# Side chains at the interface: a minibinder for a DUF2187 protein

The target was a DUF2187 domain-containing protein from Bacillaceae, or possibly one domain of it: MNELGIAKFKANVQVGDIIRVGTTEIGYNDEKLSYHGEVIAIRDKDFILRESVVEFTISYKSVYWHCAE

The starting design was a minibinder of 88 residues: MSFIEQVRSILENSARKSPRLAYEIEIDPETGIIDLTLYYAKDDDDYYYYGNYENYNTVSMRFRYATAKERTSVLIMLRRILRRIKPQ

The two are predicted to dock like this:
Amino acid sequence: MNELGIAKFKANVQVGDIIRVGTTEIGYNDEKLSYHGEVIAIRDKDFILRESVVEFTISYKSVYWHCAE
Amino acid sequence: MSFIEQVRSILENSARKSPRLAYEIEIDPETGIIDLTLYYAKDDDDYYYYGNYENYNTVSMRFRYATAKERTSVLIMLRRILRRIKPQ
């Protein structure tokens, strides 16, 4: 996301929200990595999603898509 | 094989099969927490062998493994995450 998208994310997304996130980070097969989980932290440069026993740290810069569950 | 040995084995096997994959892991048995960072090279060149991570995709994770249910879930999730990251 650009700075406008980051500001919109921080304004509309709260700790406790369950969201889906598409990122530009590339996994195997050159497929983009995506995540589904609960937002447990919103920080200056990144946020943390919890999916089951794992907490993912995700940079805003890598996010190109997100939605509410 | 112990849980910690299983985690290390999964990571070592994945890195052996995928030259583009590197990892850093810290395990704290006192808190029951694993901090894992996966590095996946953005192209096929060998630069990642020199510890230069500027051209890597990264996935940063923290797992809790204090209970047997949590340990089972960690192994399942770790295998799932690695399948998403490993080259074809």

All structures and outcomes here were computed rather than measured, with each substitution judged by comparing predicted interfaces.

The site had two parts. One was a target strand running through V54, E55, F56 and T57, with V53 in the loop just before it. The binder's third strand paired with it through backbone hydrogen bonds from S60 and R62, while binder V59, M61 and F63 covered the nonpolar side chains of target V54 and F56. The binder's second helix lay alongside, touching target E51, V53 and F56.

The other part was a target loop spanning T24 to Y28. Binder N57 met it at E25 and I26, and binder R84, I85 and K86, around the end of the helix, met it at Y28.

## 1. R83K

Introduced into the binder, R83K gave a predicted affinity that was about the same. The arginine, in the second helix, had only grazed target Y28, and the lysine made no lasting contact. The substitution kept the positive charge at a peripheral position, which may be why it mattered so little. A backbone hydrogen bond also appeared between binder R64 and target V53, but the starting design stayed in the lead.

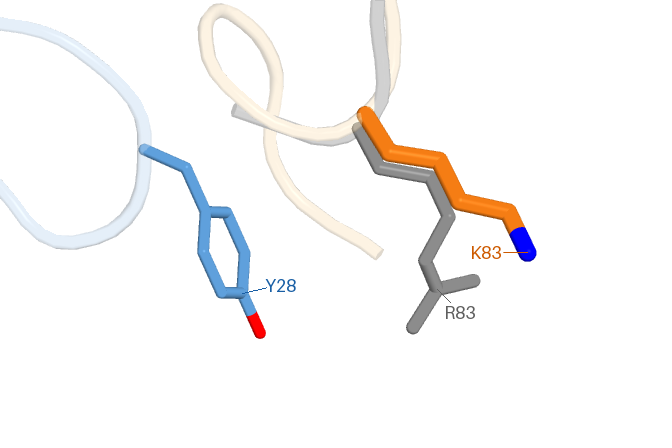
R83K near target Y28, with the old side chain in gray, the new one in orange and the target in blue. Dashes in these pictures mark polar contacts in a single prediction; the text follows the consensus of the predictions, so the two can differ.

## 2. S60Q

In the S60Q variant, the binder's modelled hold on the target was essentially unchanged. Both residues made the backbone hydrogen bond from the third strand to target T57, and the longer glutamine also rested against that threonine. The main chain appeared to do the useful work here, and the serine was kept.

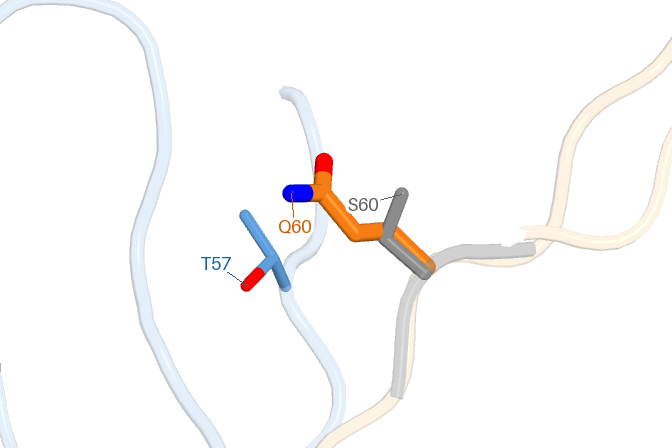
S60Q beside target T57.

## 3. K86A

With K86A in place, predicted binding rose sharply. The lysine, in the loop after the second helix, had lain against target Y28, which the alanine hardly reached. Elsewhere, binder R80 gained a salt bridge to target E51, and binder R64 gained its backbone bond to target V53.

That backbone bond had brought no benefit in the first candidate, so it was unlikely to be the whole explanation. Perhaps removing a long, charged side chain let the helix settle better against the target. This became the best design so far, and K86A was carried forward.

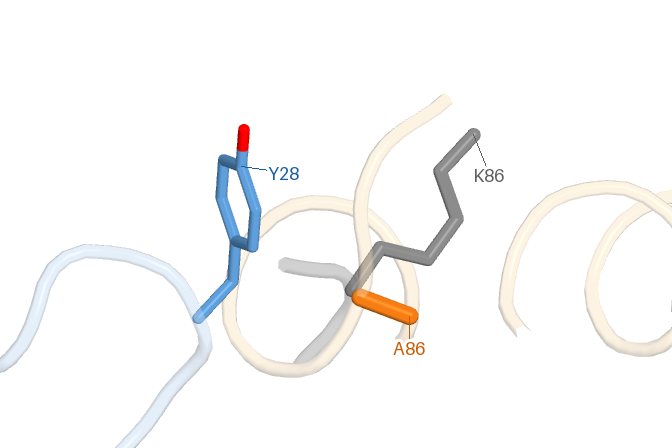
K86A next to target Y28.

## 4. N57I

N57I was likely a setback for predicted binding. On the third strand, the asparagine had nestled against target E25 and I26 and hydrogen-bonded to the backbone of I26. Isoleucine kept the packing, but its hydrocarbon side chain could not supply the bond. That loss probably accounted for the decline, and N57 stayed.

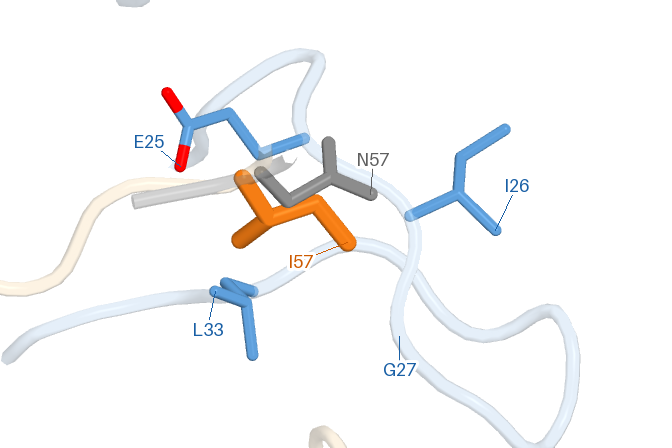
N57I among target E25, I26, G27 and L33.

## 5. R64M

The next candidate carried R64M, and it was predicted to bind about as tightly as the best design so far. Methionine preserved the third strand's backbone bond to target V53 and traded the arginine's salt bridge with target E55 for packing against V53 and E55. The bridge from binder R80 to target E51 also disappeared. Either the new packing compensated or these charge pairs contributed little. The substitution was not kept.

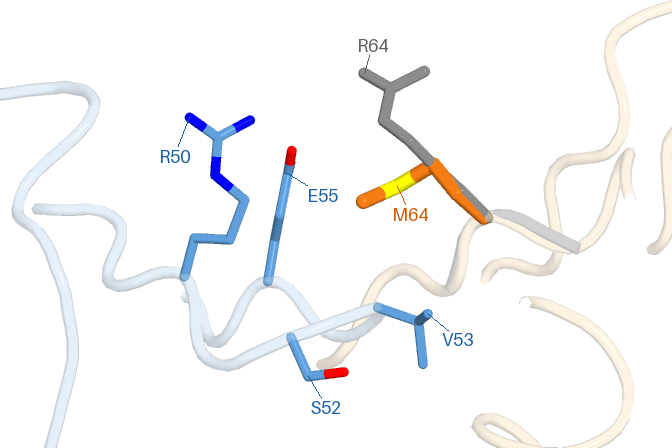
R64M with target R50, S52, V53 and E55.

## 6. R62A

All told, the R62A variant was predicted to bind the target more weakly. Alanine retained the strand's backbone bond to target E55, and the changes came farther away. Binder Y40, N57 and T58 lost contacts with target Y28, I26 and E25, respectively, although binder M77 gained packing against target V54 and F56, and binder R84 formed a salt bridge with target E31. The arginine may have helped position the binder as a whole, and it was retained.

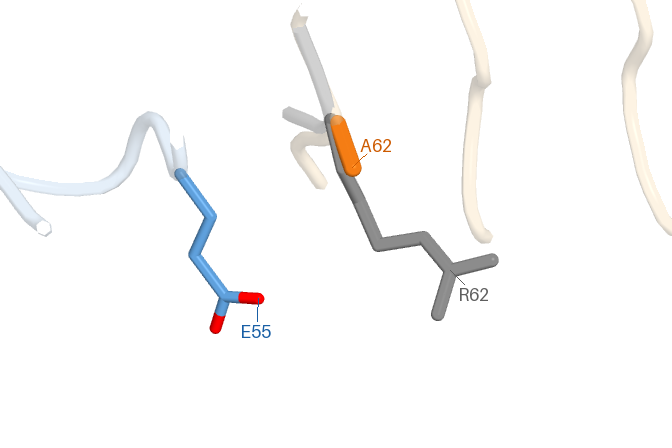
R62A opposite target E55.

## 7. R62F

Introduced at the same position, R62F gave a computed affinity that was severely compromised. The backbone bond to target E55 survived again, while binder R80 lost its salt bridge to target E51. That bridge had vanished harmlessly with R64M, so the contacts did not explain so large a drop. Since neither a small nor a bulky nonpolar residue could stand in for arginine, its positive charge near the acidic E55 may have mattered. The candidate was set aside.

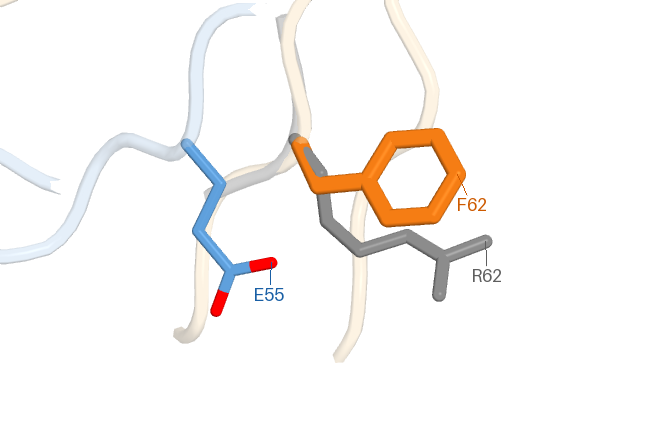
R62F opposite target E55.

## 8. I85Q

In the I85Q variant, the binder's predicted hold on the target was far weaker. At the end of the second helix, the isoleucine had made a backbone hydrogen bond with target Y28, whereas the glutamine bonded to target N29. Binder R84 also lost its backbone bond to target Y28, and binder T58 its bond to target E25.

New salt bridges, from binder R20 to target D30 and from binder R84 to target E51, did not rescue the shifted pose. A polar side chain here seemed to upset the alignment of the helix with the target loop. The substitution was dropped.

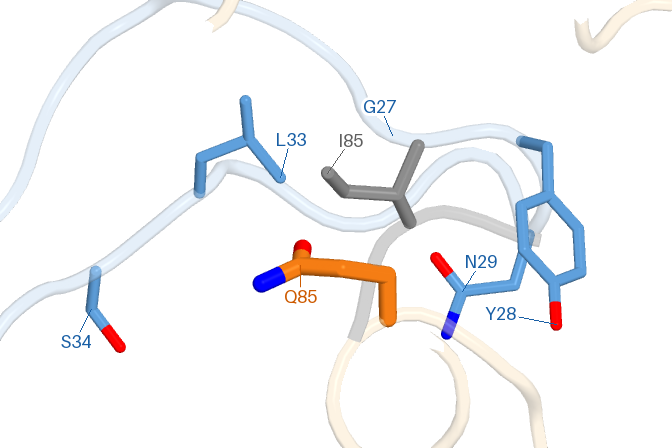
I85Q with target G27, Y28, N29, L33 and S34, the old binder laid onto the new pose.

## 9. F63L and R80A

With F63L and R80A in place, modelled binding stayed roughly level. On the third strand, leucine kept the phenylalanine's contact with target V54 but not with V53. In the helix, alanine gave up the salt bridge to target E51 and found no stable partner. Binder M77 and I81 both gained contact with target V54, possibly making up for the missing ring. The result again suggested that the E51 bridge was dispensable, though the two effects could not be separated. Neither substitution went forward.

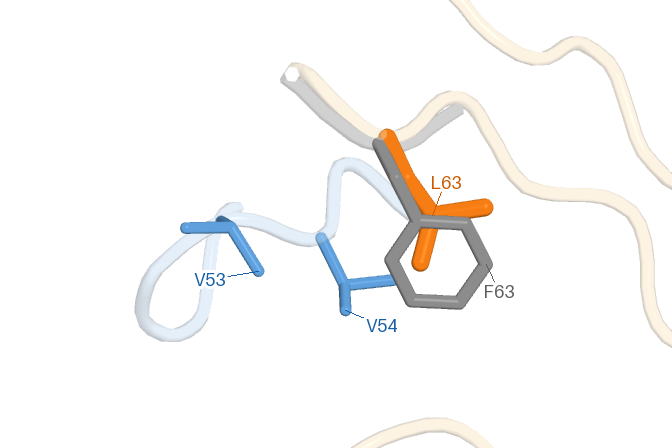
F63L beside target V53 and V54.

## 10. I81L and A86R

Together, I81L and A86R were likely a step backward in predicted affinity. The isoleucine in the helix had sat against target F56, which the differently branched leucine only brushed. The arginine reached target Y28, packing against it and adding a backbone hydrogen bond. Meanwhile, binder N57, T58 and V59 lost contacts with target I26, E25 and F56, respectively.

A cost from restoring a long, positive side chain at binder position 86 would fit the K86A result, but the leucine could equally have been responsible. Both were left behind.

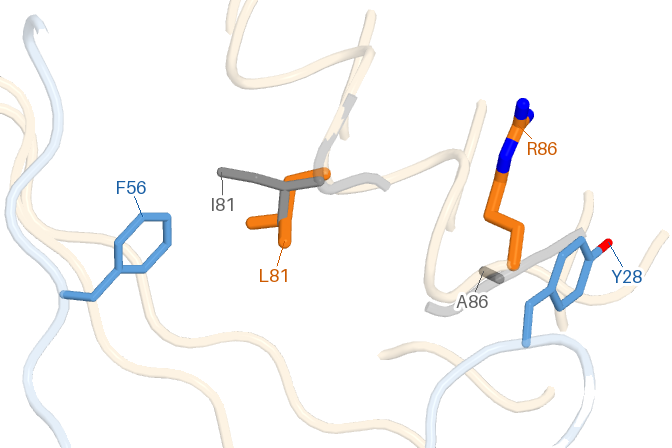
I81L and A86R with target Y28 and F56.

## 11. R84Y

R84Y was evaluated next, and it was predicted to make a looser binder than the best design so far. Tyrosine kept the helix's backbone bond to target Y28 and its contact with L33, and it also touched target E31. Binder M77 gained packing on the target strand, but binder R64 lost its salt bridge to target E55, and binder V74 lost contact with target V53. A rigid, neutral ring may have suited this spot less well than a flexible, charged chain. R84 stayed.

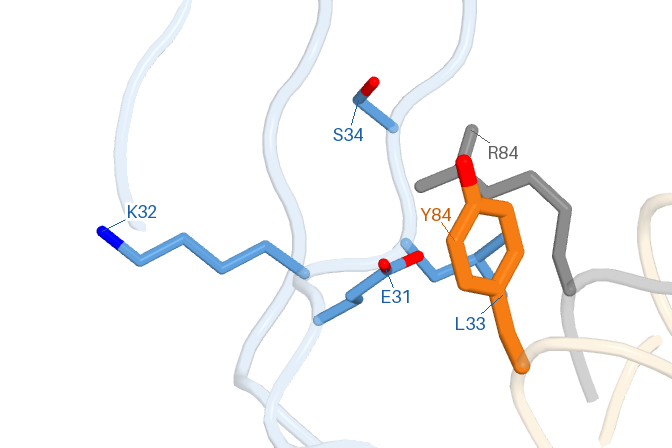
R84Y among target E31, K32, L33 and S34.

## 12. R62N

Overall, the R62N variant was expected to bind far more weakly. The arginine had paired through its backbone with target E55, but the asparagine variant could not be placed reliably on the target, leaving no contacts to interpret. Asparagine lacks arginine's charge and reach and is generally a poor strand former, any of which could have contributed. Small, aromatic and polar replacements had now all fallen short, and R62 remained.

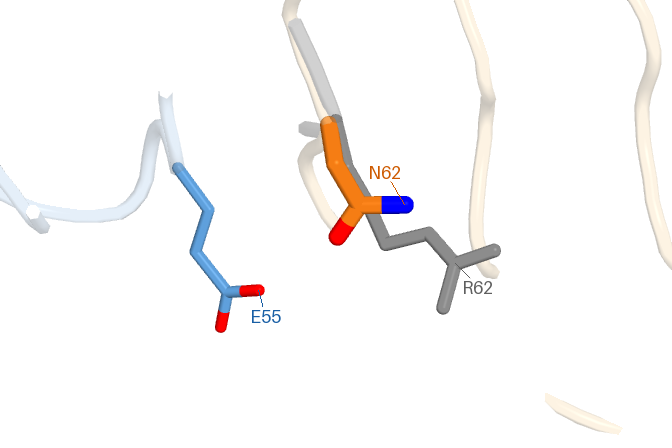
R62N with target E55.

## 13. I85W

Once in the binder, I85W gave a reduced predicted affinity. The tryptophan leaned on target L33 and lacked the isoleucine's backbone bond to target Y28. Binder M77 picked up target S52 and V53, but binder V59 lost target F56, and binder R64 and E70 lost their backbone bond and packing, respectively, with target V53. The large ring may have been accommodated at the expense of the fit along the strand. It was not adopted.

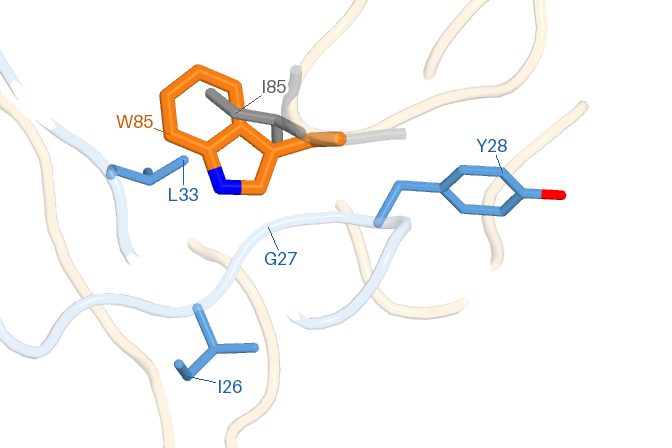
I85W near target I26, G27, Y28 and L33.

## 14. M61A

In the M61A variant, the binder's computed hold on the target was stronger. Methionine, in the middle of the paired strand, had touched target V54 and F56, while alanine touched only F56. The contacts alone did not explain the gain. One possibility was that the long side chain had crowded the interface, and a methyl group let the surfaces meet more comfortably. The candidate, carrying M61A and K86A, became the best design so far.

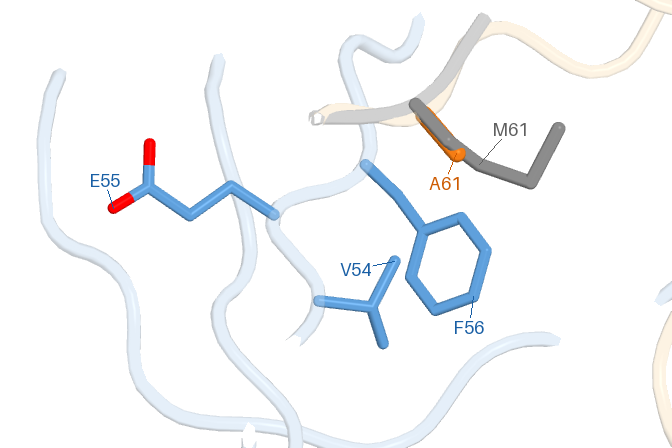
M61A facing target V54, E55 and F56.

## 15. I81L and R84Q

With I81L and R84Q in the second helix, predicted binding fell. This time leucine maintained the contact with target F56. Glutamine, however, lost the arginine's hydrogen bond to the backbone of target S34 and only skimmed target G27, Y28 and L33. Its shorter reach was a plausible cause, but I81L had now appeared in two unfavorable pairs without being tested alone, so the blame could not be assigned. Neither was kept.

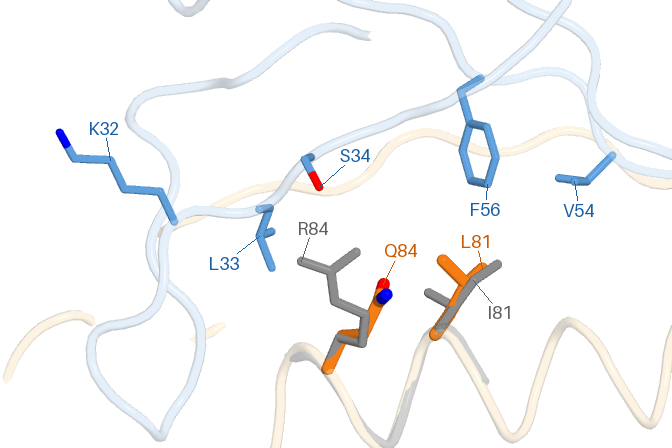
R84Q and I81L with target K32, L33, S34, V54 and F56.

## 16. Y40I and I85V

The pairing of Y40I and I85V was likely an improvement in predicted binding. The tyrosine, on the binder's second strand, had rested against target Y28, and its replacement made only glancing contact with target I26. The valine lost the backbone bond to target Y28 and lightly touched Y28 and L33. Binder M77 gained contact with target S52.

Smaller, branched, nonpolar residues may have given the target loop more room, although neither substitution could be credited alone. The result also suggested that losing the Y28 bond did not by itself explain I85Q and I85W. Both substitutions were kept.

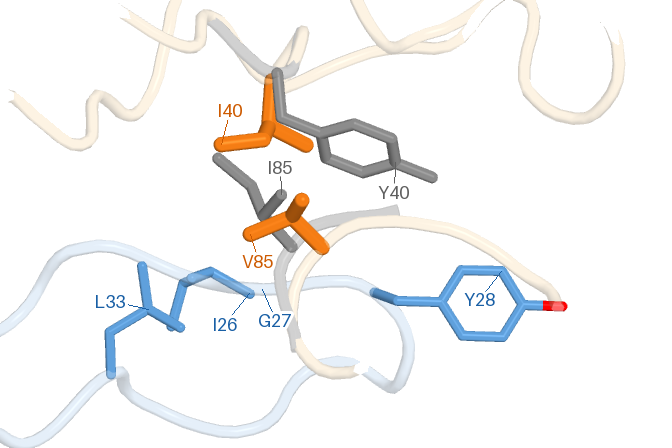
I85V and Y40I with target I26, G27, Y28 and L33.

## The final design and what the target wants

The best design overall combined Y40I, M61A, I85V and K86A: MSFIEQVRSILENSARKSPRLAYEIEIDPETGIIDLTLYIAKDDDDYYYYGNYENYNTVSARFRYATAKERTSVLIMLRRILRRVAPQ

It was predicted to bind far better than the starting design, and its interface was modelled with confidence.

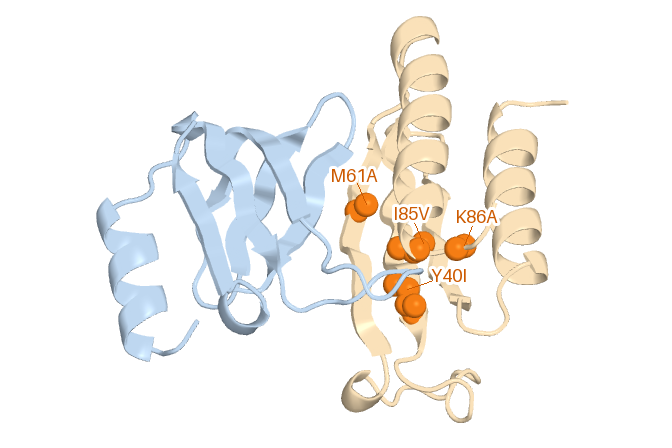
The whole final complex, with the target in pale blue, the binder in pale orange and the side chains that differ from the start as orange spheres.

The predictions favored a binder whose positions 60, 62 and 64 paired through the backbone with target T57, E55 and V53. Nonpolar side chains surrounded that pairing: binder V59, A61 and I81 against target F56, F63 against target V54, and V74 against target V53. At the target's loops, binder N57 and R84 offered hydrogen bonds to the backbones of I26 and S34, while binder P87 covered target Y28.

The preferred side chains were asparagine at binder position 57 and arginine at 62 and 84, with the clearest evidence at 62. Positions 60, 64 and 83 tolerated the substitutions tried, as did 63 and 80 together. Alanine was favored at 61 and 86, and so was isoleucine at 40 combined with valine at 85. The predictions argued against long side chains at 61 and 86, a polar or very bulky residue at 85, and giving up the arginine at 62.